Student: The target is a carrier domain-containing protein from Actinomycetes: MNESIVQTLSRLWEEALGEPVTDIDADFFDLGGDSLMALTIATRAIDAGLPMPRSGVLRRSTVRQLAEAVEKPELFEEV

The starting antibody Fv is: VH: EVQLVQSGAEVKKPGESLKISCKGSGYTFTKYFIGWVRQMPGKGLEWMGDIDLQFSVTTYSEKFKVQVTISADKSISTAYLQWSSLKASDTAMYYCARSPAGGSGDLFQALDYWGQGTLVTVSS VL: DIVMTQTPLSLSVTPGQPASISCRSSQSQDDPFIETDLHWYLQKPGQSPQLLIYKVSNRASGVPDRFSGSGSGTDFTLKISRVEAEDVGVYYCSQLITDTGTFGQGTKVEIK

Modelled complex:
């Protein structure tokens, strides 16, 4: 797993939530995030060059899961 | 020139299946979402869902989530809206429209080009 | 679910007079890190909808400058400074957040 991607996503999580991210396995919505914040994070990540769908945070709602899907985009796809 | 060309009008009976199409041309198909919008006779616009063609990821309105399937064939630049069992209440005009998918940030969730619509009539 | 509430639902306007349409969202999209994703569409009689204004205040290509958008938080406005006959139709505001489709109910604009 790419630590640079984890660091970028953690920063975006922290900026959205207003609190440090201490557990990259914690679910964004359990931490008090909402759907608009999730869309904002995904948009900013895309603009920063991290390939993901606009629904990326909704589909992979932890920093770890999203970072993994950025490197393996098939993890965003549903069957 | 950007175009979204939809399949022709359909007259169906309740319980029948149906798949309508939306073919994009004049742009890079996989850089956009294709969204589907329903307009019941004399009513307003209702967003049904979309497909992100870069990631093959679908998003559905909760109202339509179990009623339709959105899909695409990237090799022919075509998106689809499909019912397994039509109801009379599915009688409506159905539009496809595109929105930029990630990376550029030009028009976020704005539907900038629309198809001509496909009229679906479901009657006994 | 996001609900977009438009007022009025119908306008009858004398040519050359101004018109104003309000759109209220049940959930704020005013985020300091991203522009608000609030758009306006016009559906002229017998036609497909067309994009008019995107991201609150940006006119789409070819849209006359008599159309302007404004607003923030949950309250947004489309203004037509001088209504012309070609402006008749139904105006819709829109936001899309997650899996909830959000068009307003539409505002029908007619010429007196």
């Amino acid at each position: 797993m790419n630590e640079s991607i984890v660091q970028t996503l953690s920063r975006l999580w922290e900026e959205a939530l207003g609190e440090p991210v201490t557990d990259i396995d914690a679910d964004f919505f359990d931490l008090g995030g909402d759907s608009l914040m999730a869309l904002t994070i995904a948009t900013r990540a895309i603009d920063a060059g991290l390939p993901m769908p606009r629904s990326g945070v909704l589909r992979r709602s932890t920093v770890r899961q999203l970072a993994e899907a950025v490197e393996k985009p098939e993890l965003f796809e549903e069957v | 020139e950007v175009q979204l060309v939809q399949s022709g009008a359909e007259v169906k009976k309740p319980g029948e299946s149906l798949k309508i199409s939306c073919k994009g041309s004049g742009y890079t198909f996989t850089k956009y979402f294709i969204g589907w919008v329903r307009q019941m006779p004399g009513k307003g616009l209702e967003w049904m869902g979309d497909i992100d063609l870069q990631f093959s990821v679908t998003t559905y309105s909760e109202k339509f989530k179990v009623q339709v399937t959105i899909s695409a064939d990237k090799s022919i630049s075509t998106a689809y809206l499909q019912w397994s069992s039509l109801k009379a209440s599915d009688t409506a005009m159905y539009y496809c429209a595109r929105s930029p998918a990630g990376g550029s940030g030009d028009l976020f969730q704005a539907l900038d080009y629309w198809g001509q619509g496909t009229l679906v009539t479901v009657s006994s | 679910d996001i609900v977009m509430t438009q007022t009025p639902l119908s306008l009858s306007v004398t040519p050359g007079q101004p018109a104003s349409i309000s759109c209220r969202s049940s959930q704020s999209q005013d985020d300091p890190f991203i522009e608000t994703d609030l758009h306006w569409y016009l559906q002229k009689p017998g036609q497909s909808p067309q994009l008019l204004i995107y991201k609150v205040s940006n006119r789409a290509s070819g849209v006359p400058d008599r159309f302007s958008g404004s607003g923030s938080g949950t309250d947004f406005t489309l203004k037509i400074s001088r209504v012309e006959a070609e402006d008749v139709g139904v105006y819709y505001c829109s936001q899309l957040i997650t899996d909830t489709g959000t068009f307003g109910q539409g505002t029908k604009v007619e010429i007196k």

All structures and binding outcomes here are computed, not measured.

The first candidate combines HC Phe55Asp and HC Gln109Glu, numbering each chain sequentially, with HC and LC marking the binder's heavy and light chains and target residues left unprefixed. The phenylalanine rests against Pro51, Met52, Pro53, Pro73 and Phe76, the glutamine against Arg54. Does this variant gain or lose affinity?

Tutor: It loses predicted affinity. No reliable pose emerges, so I can only infer that a charge may suit that nonpolar patch poorly.

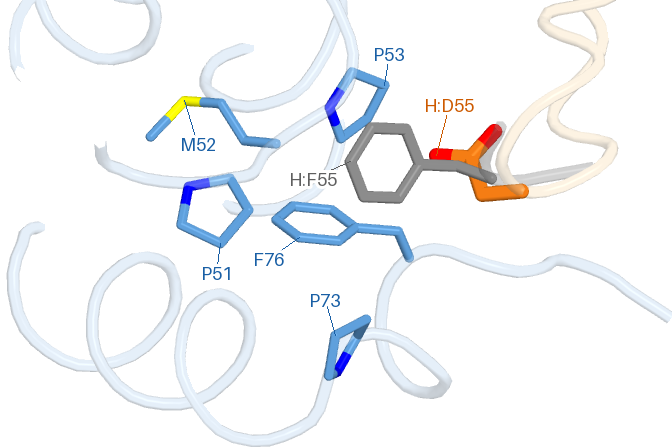
HC Phe55Asp overlaid on the earlier pose, with the old side chain gray, the new one orange, and target Pro51, Met52, Pro53, Pro73 and Phe76 blue. Only one of the repeated predictions is pictured each time, with dashes for its possible hydrogen bonds; a bond that most other predictions lack is treated as absent in the text.

Student: Would you expect HC Phe55His to help, together with LC Asp31Leu, where the aspartate touches Thr40?

Tutor: No, they should hinder engagement. The pose is uncertain, but histidine, though aromatic, may be too polar for the patch.

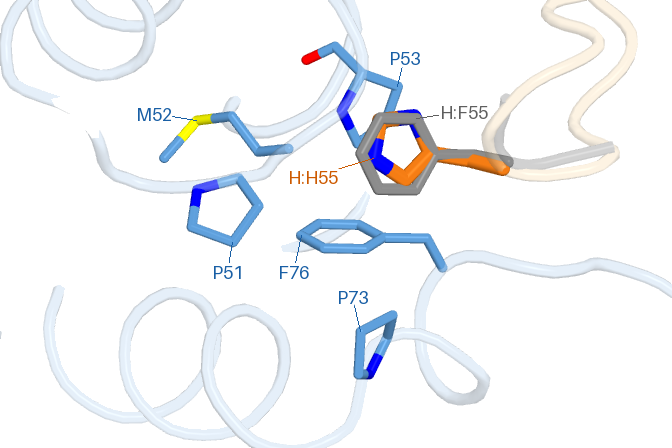
HC Phe55His overlaid on the earlier pose, near target Pro53 and Phe76.

Student: Is binding better after HC Phe55Met plus HC Leu107Glu? That leucine has no consistent target contact.

Tutor: It's predicted to be worse, again without a dependable pose. Methionine is nonpolar, so ring shape may matter too, though every HC Phe55 replacement has a companion that could be responsible.

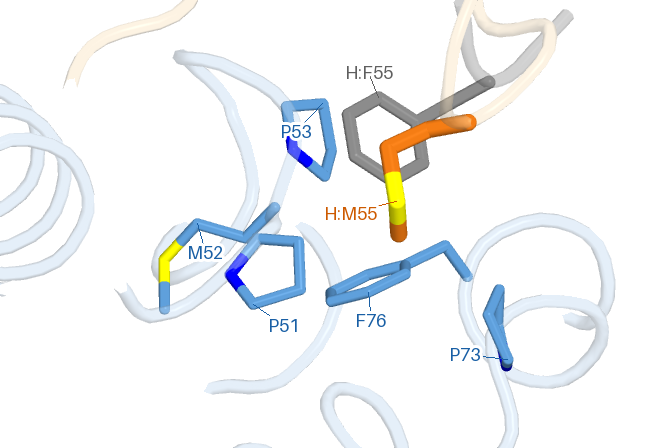
HC Phe55Met beside target Met52, Pro53 and Phe76.

Student: HC Phe33 lies against Arg54. Does HC Phe33Tyr reduce affinity?

Tutor: No, predicted affinity increases greatly, and this becomes the working design. Tyrosine keeps the packing and hydrogen-bonds to the Arg54 backbone. Elsewhere, HC Ser104 gains hydrogen bonds to Asp47 and HC Thr59 to Arg59, while LC Ile34 leaves Thr40. The added hydroxyl probably anchors the ring and helps neighboring loops settle.

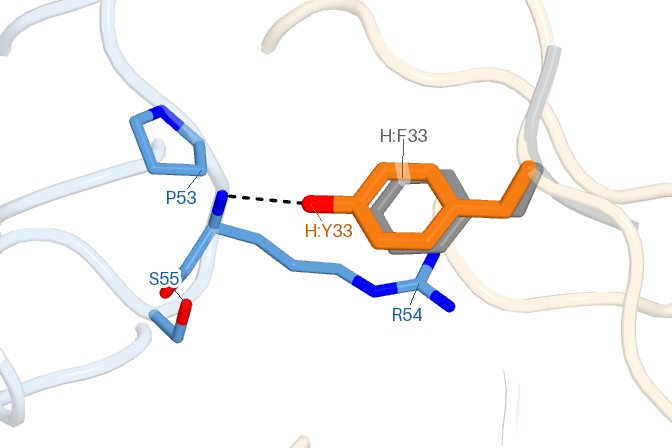
HC Phe33Tyr beside target Pro53, Arg54 and Ser55.

Student: HC Ser104 bonds to Asp47 through both backbone and side chain. Judge HC Ser104Arg: does binding drop?

Tutor: Yes, modelled binding drops sharply. Only the backbone bond survives, and no salt bridge forms. Despite its complementary charge, arginine seems too long to stand in for serine.

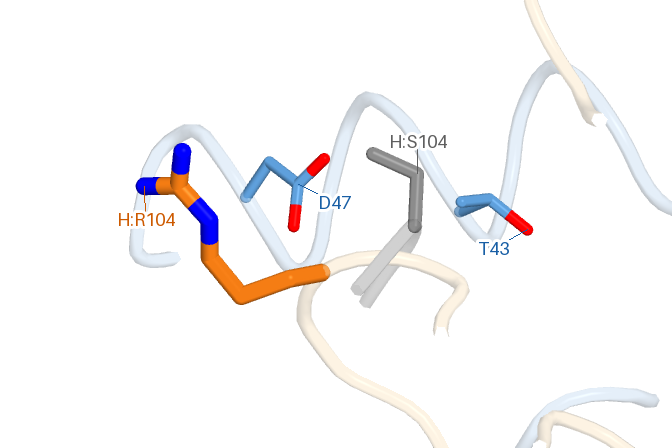
HC Ser104Arg beside target Thr43 and Asp47.

Student: LC Gln29 grazes Leu36, and LC Thr98 contacts Arg54 and Ser55. Tell me whether LC Gln29Leu with LC Thr98Ile gains or loses affinity.

Tutor: It gains predicted affinity, and both replacements are kept. The leucine still only grazes Leu36, while the isoleucine adds Leu39 and Leu58 to threonine's contacts. That nonpolar packing is a plausible reason, though neither replacement is tested alone.

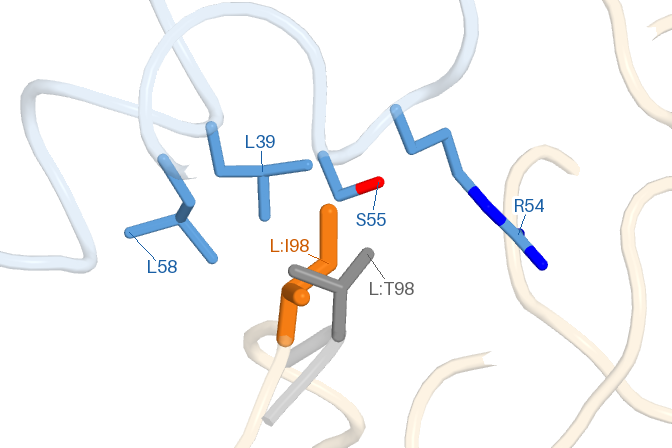
LC Thr98Ile among target Leu39, Arg54, Ser55 and Leu58.

Student: HC Tyr33 holds Arg54, while LC Phe33 meets Glu15, Thr40 and Arg44. Would you expect HC Tyr33Asp with LC Phe33Ile to help?

Tutor: No, they should hinder engagement severely. The aspartate forms a salt bridge with Arg54, but the backbone bond disappears, as does HC Asp50's own bridge to that arginine. The isoleucine misses Glu15. A new charge pair apparently cannot repay the loss of two rings.

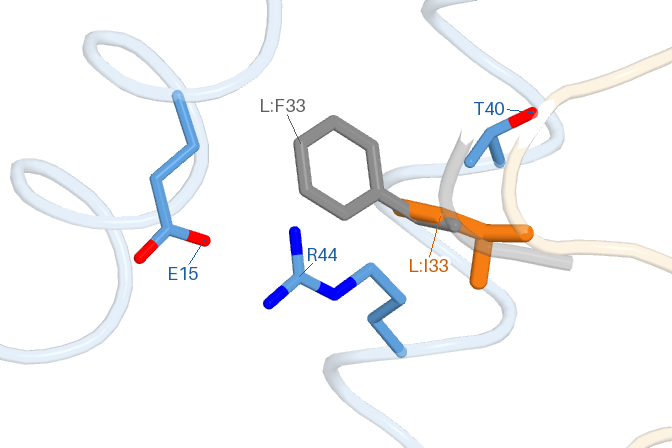
LC Phe33Ile beside target Glu15, Thr40 and Arg44.

Student: LC Asp31 now hydrogen-bonds to Thr40, which LC Phe33 also touches. Is binding better after LC Asp31Tyr and LC Phe33Glu, or not?

Tutor: It's computed to be worse. Tyrosine leans on Met37 and Thr40 without that bond, and glutamate only skims Arg44. Either the missing bond or the thinner packing could explain it.

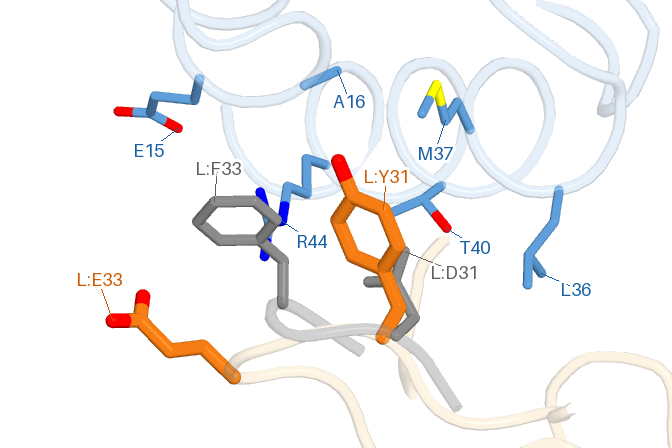
LC Asp31Tyr and LC Phe33Glu near target Glu15, Met37, Thr40 and Arg44.

Student: HC Gln109 sits against Leu39 and Arg54. Does HC Gln109Lys reduce affinity when paired with LC Asp31Asn at the Thr40 contact?

Tutor: Yes, predicted affinity decreases steeply. Lysine finds no lasting contact, asparagine trades Thr40 for Leu36, and Arg54 loses its bonds to HC Tyr33 and HC Asp50. A positive charge near Arg54 may unsettle that network.

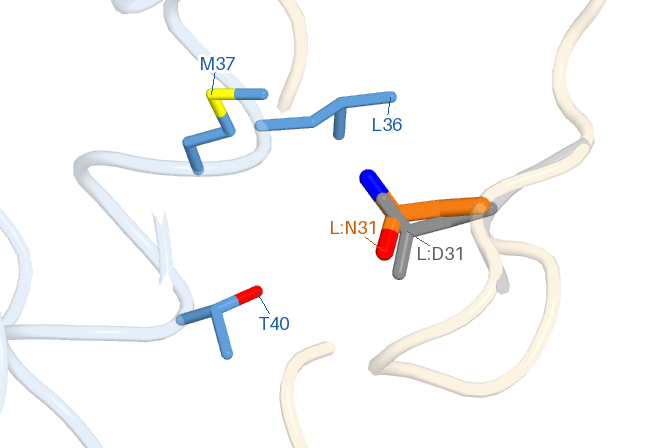
LC Asp31Asn near target Leu36, Met37 and Thr40, with the old binder overlaid on the new pose.

Student: Judge HC Tyr33Leu, at Arg54, combined with LC Leu29Asn, at the edge of Leu36. Does binding drop?

Tutor: Yes, it drops in the prediction. Asparagine settles against Leu36, but leucine hardly reaches Arg54 and loses the backbone bond. Nonpolar bulk alone seems insufficient there.

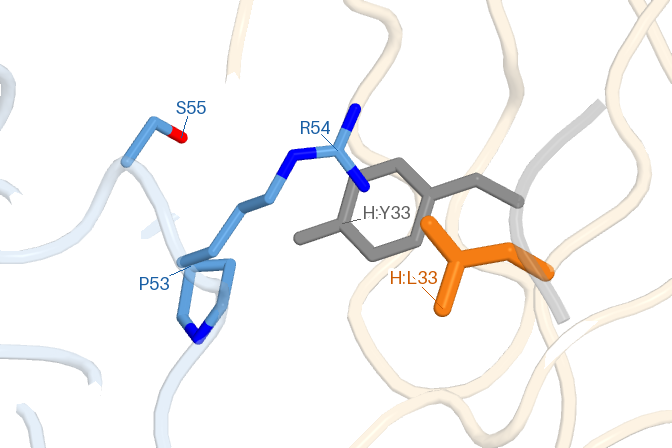
HC Tyr33Leu beside target Pro53, Arg54 and Ser55.

Student: At that same Arg54 contact, does HC Tyr33Lys alone gain or lose affinity?

Tutor: It loses a great deal of predicted affinity. Lysine makes no stable contact, and the HC Asp50 salt bridge goes too. Repulsion from Arg54 probably compounds the loss of ring and hydroxyl.

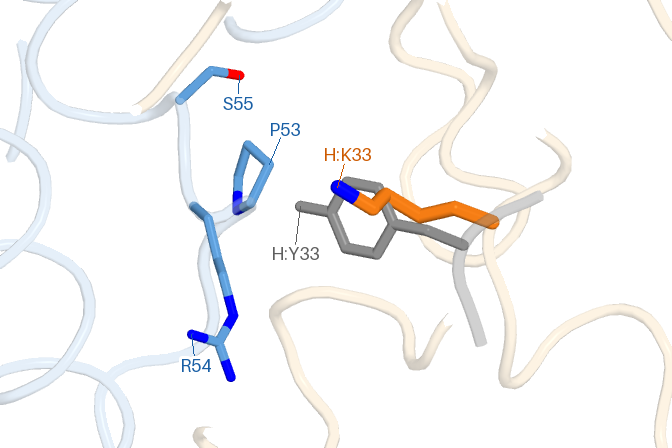
HC Tyr33Lys beside target Pro53, Arg54 and Ser55.

Student: HC Pro100 brushes Arg54, and LC Ile34 now touches Thr40 and Thr43. Would you expect HC Pro100Tyr with LC Ile34Arg to help?

Tutor: Yes, they should help, and both join the working design. The tyrosine's backbone hydrogen-bonds to Arg54. The arginine keeps both threonine contacts, reaches Leu39 and hydrogen-bonds to Thr40. Its long stem and polar tip seem suited to this partly polar stretch of helix.

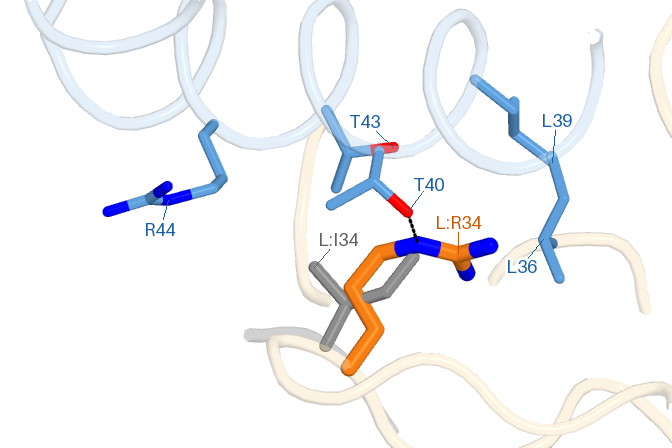
LC Ile34Arg beside target Leu39, Thr40 and Thr43.

Student: Given that backbone bond to Arg54, is binding better after the reversal HC Tyr100Pro, or not?

Tutor: Not better; it's predicted to be about unchanged. Proline's backbone makes the same bond, which suggests LC Ile34Arg supplies the preceding gain. The working design keeps HC Tyr100.

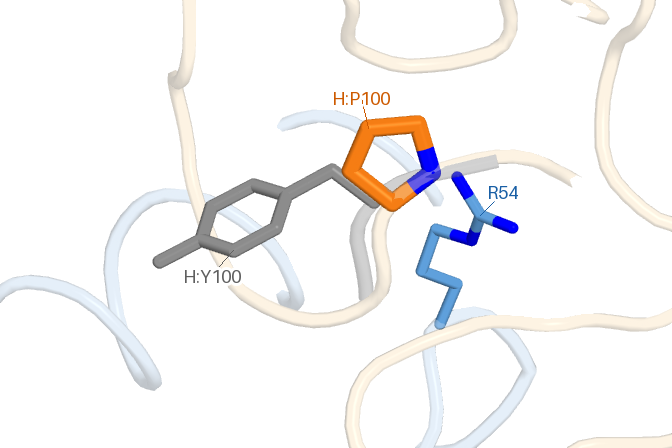
HC Tyr100Pro beside target Arg54.

Student: HC Phe108 presses against Leu39 and Arg54. Does HC Phe108Met reduce affinity?

Tutor: No, modelled affinity seems steady. Methionine touches Thr43 instead, perhaps an even exchange of packing. The phenylalanine stays.

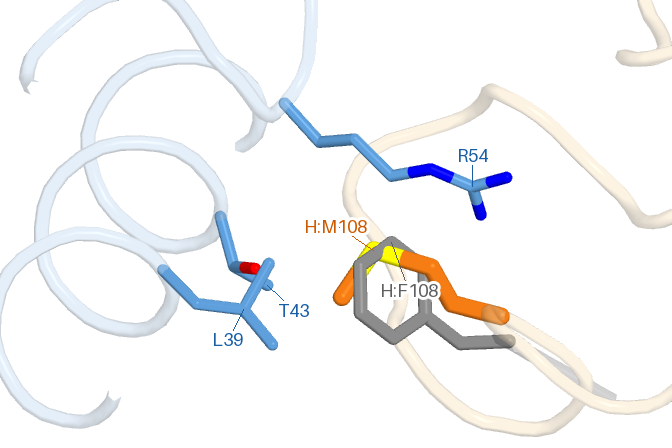
HC Phe108Met among target Leu39, Thr43 and Arg54.

Student: HC Val57 contacts Arg59 and Phe76. Judge HC Val57Asp together with HC Tyr33Thr at Arg54: does binding drop?

Tutor: Yes, predicted binding drops heavily. The pose shifts, and the aspartate forms a salt bridge with Arg59 and hydrogen bonds to Ser55 and the Arg54 backbone. But the threonine has no steady partner, and HC Thr58 loses its bond to Arg59. The new polar contacts apparently cannot make up for those losses.

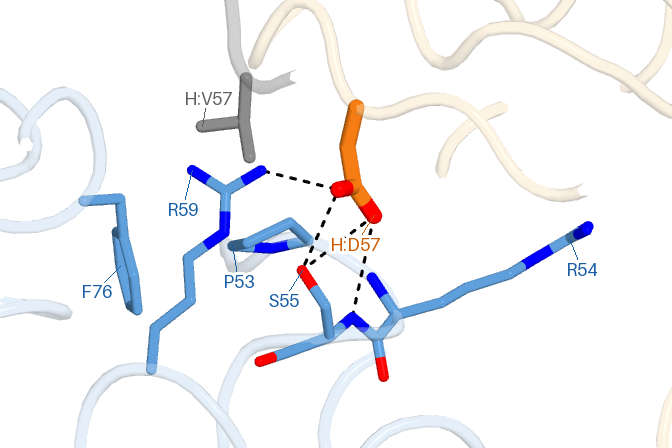
HC Val57Asp near target Arg54, Ser55, Arg59 and Phe76.

Student: HC Asp52 touches Pro53, next to HC Tyr33's partner Arg54. Tell me whether HC Tyr33Val with HC Asp52Ala gains or loses affinity.

Tutor: It loses predicted affinity by a wide margin. With no trustworthy pose, contacts cannot explain it, though it fits the other losses of this tyrosine.

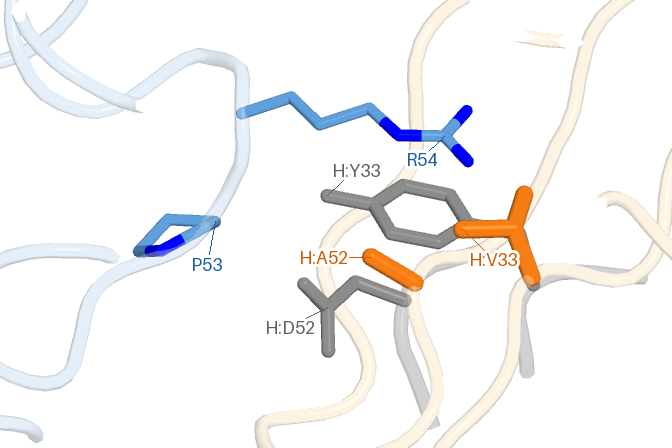
HC Tyr33Val and HC Asp52Ala overlaid on the earlier pose, beside target Pro53 and Arg54.

Student: LC Phe33 still spans Glu15, Thr40 and Arg44. Would you expect LC Phe33Glu alone to help?

Tutor: No, it should hinder engagement greatly. Glutamate keeps Thr40 and Arg44, even forming a salt bridge with the latter, but loses Glu15. The ring's broad surface probably matters more, and Glu15 may repel the new charge.

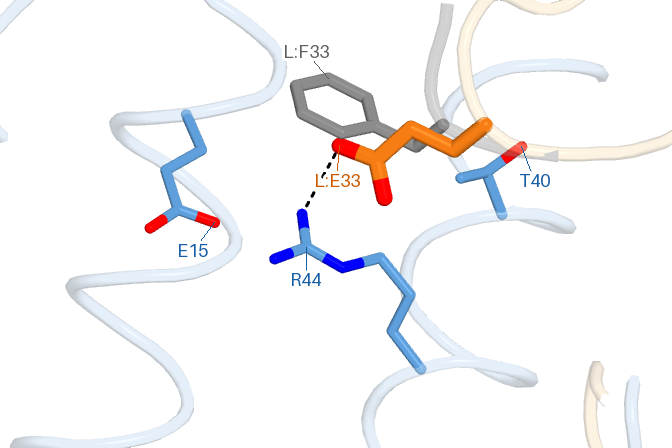
LC Phe33Glu beside target Glu15, Thr40 and Arg44.

Student: Which candidate ranks highest overall?

Tutor: The working design carrying HC Phe33Tyr, HC Pro100Tyr, LC Gln29Leu, LC Ile34Arg and LC Thr98Ile. Its interface is confidently modelled, and it is predicted to bind far better than the start. Its sequence is: VH: EVQLVQSGAEVKKPGESLKISCKGSGYTFTKYYIGWVRQMPGKGLEWMGDIDLQFSVTTYSEKFKVQVTISADKSISTAYLQWSSLKASDTAMYYCARSYAGGSGDLFQALDYWGQGTLVTVSS VL: DIVMTQTPLSLSVTPGQPASISCRSSQSLDDPFRETDLHWYLQKPGQSPQLLIYKVSNRASGVPDRFSGSGSGTDFTLKISRVEAEDVGVYYCSQLIIDTGTFGQGTKVEIK

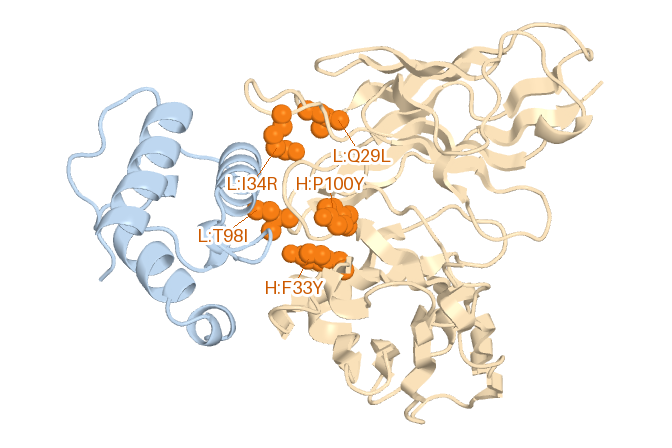
The whole final complex, with the target pale blue, the binder pale orange and side chains that differ from the start as orange spheres.

Student: What does this target want from a binder?

Tutor: Most clearly, the predictions favor tyrosine at HC 33, which both packs against Arg54 and bonds to its backbone. They favor aromatic rings at LC 33, across Glu15, Thr40 and Arg44, and probably at HC 55, on the proline-rich patch. They prefer a small hydrogen-bonding serine at HC 104 for Asp47, and a long arginine at LC 34 for Leu39, Thr40 and Thr43.

Paired replacements lend weaker support to nonpolar isoleucine at LC 98, aspartate at LC 31 and neutral glutamine at HC 109. HC 100 tolerates proline and HC 108 methionine. The predictions argue against placing lysine beside Arg54, and against giving up a well-seated ring for a salt bridge.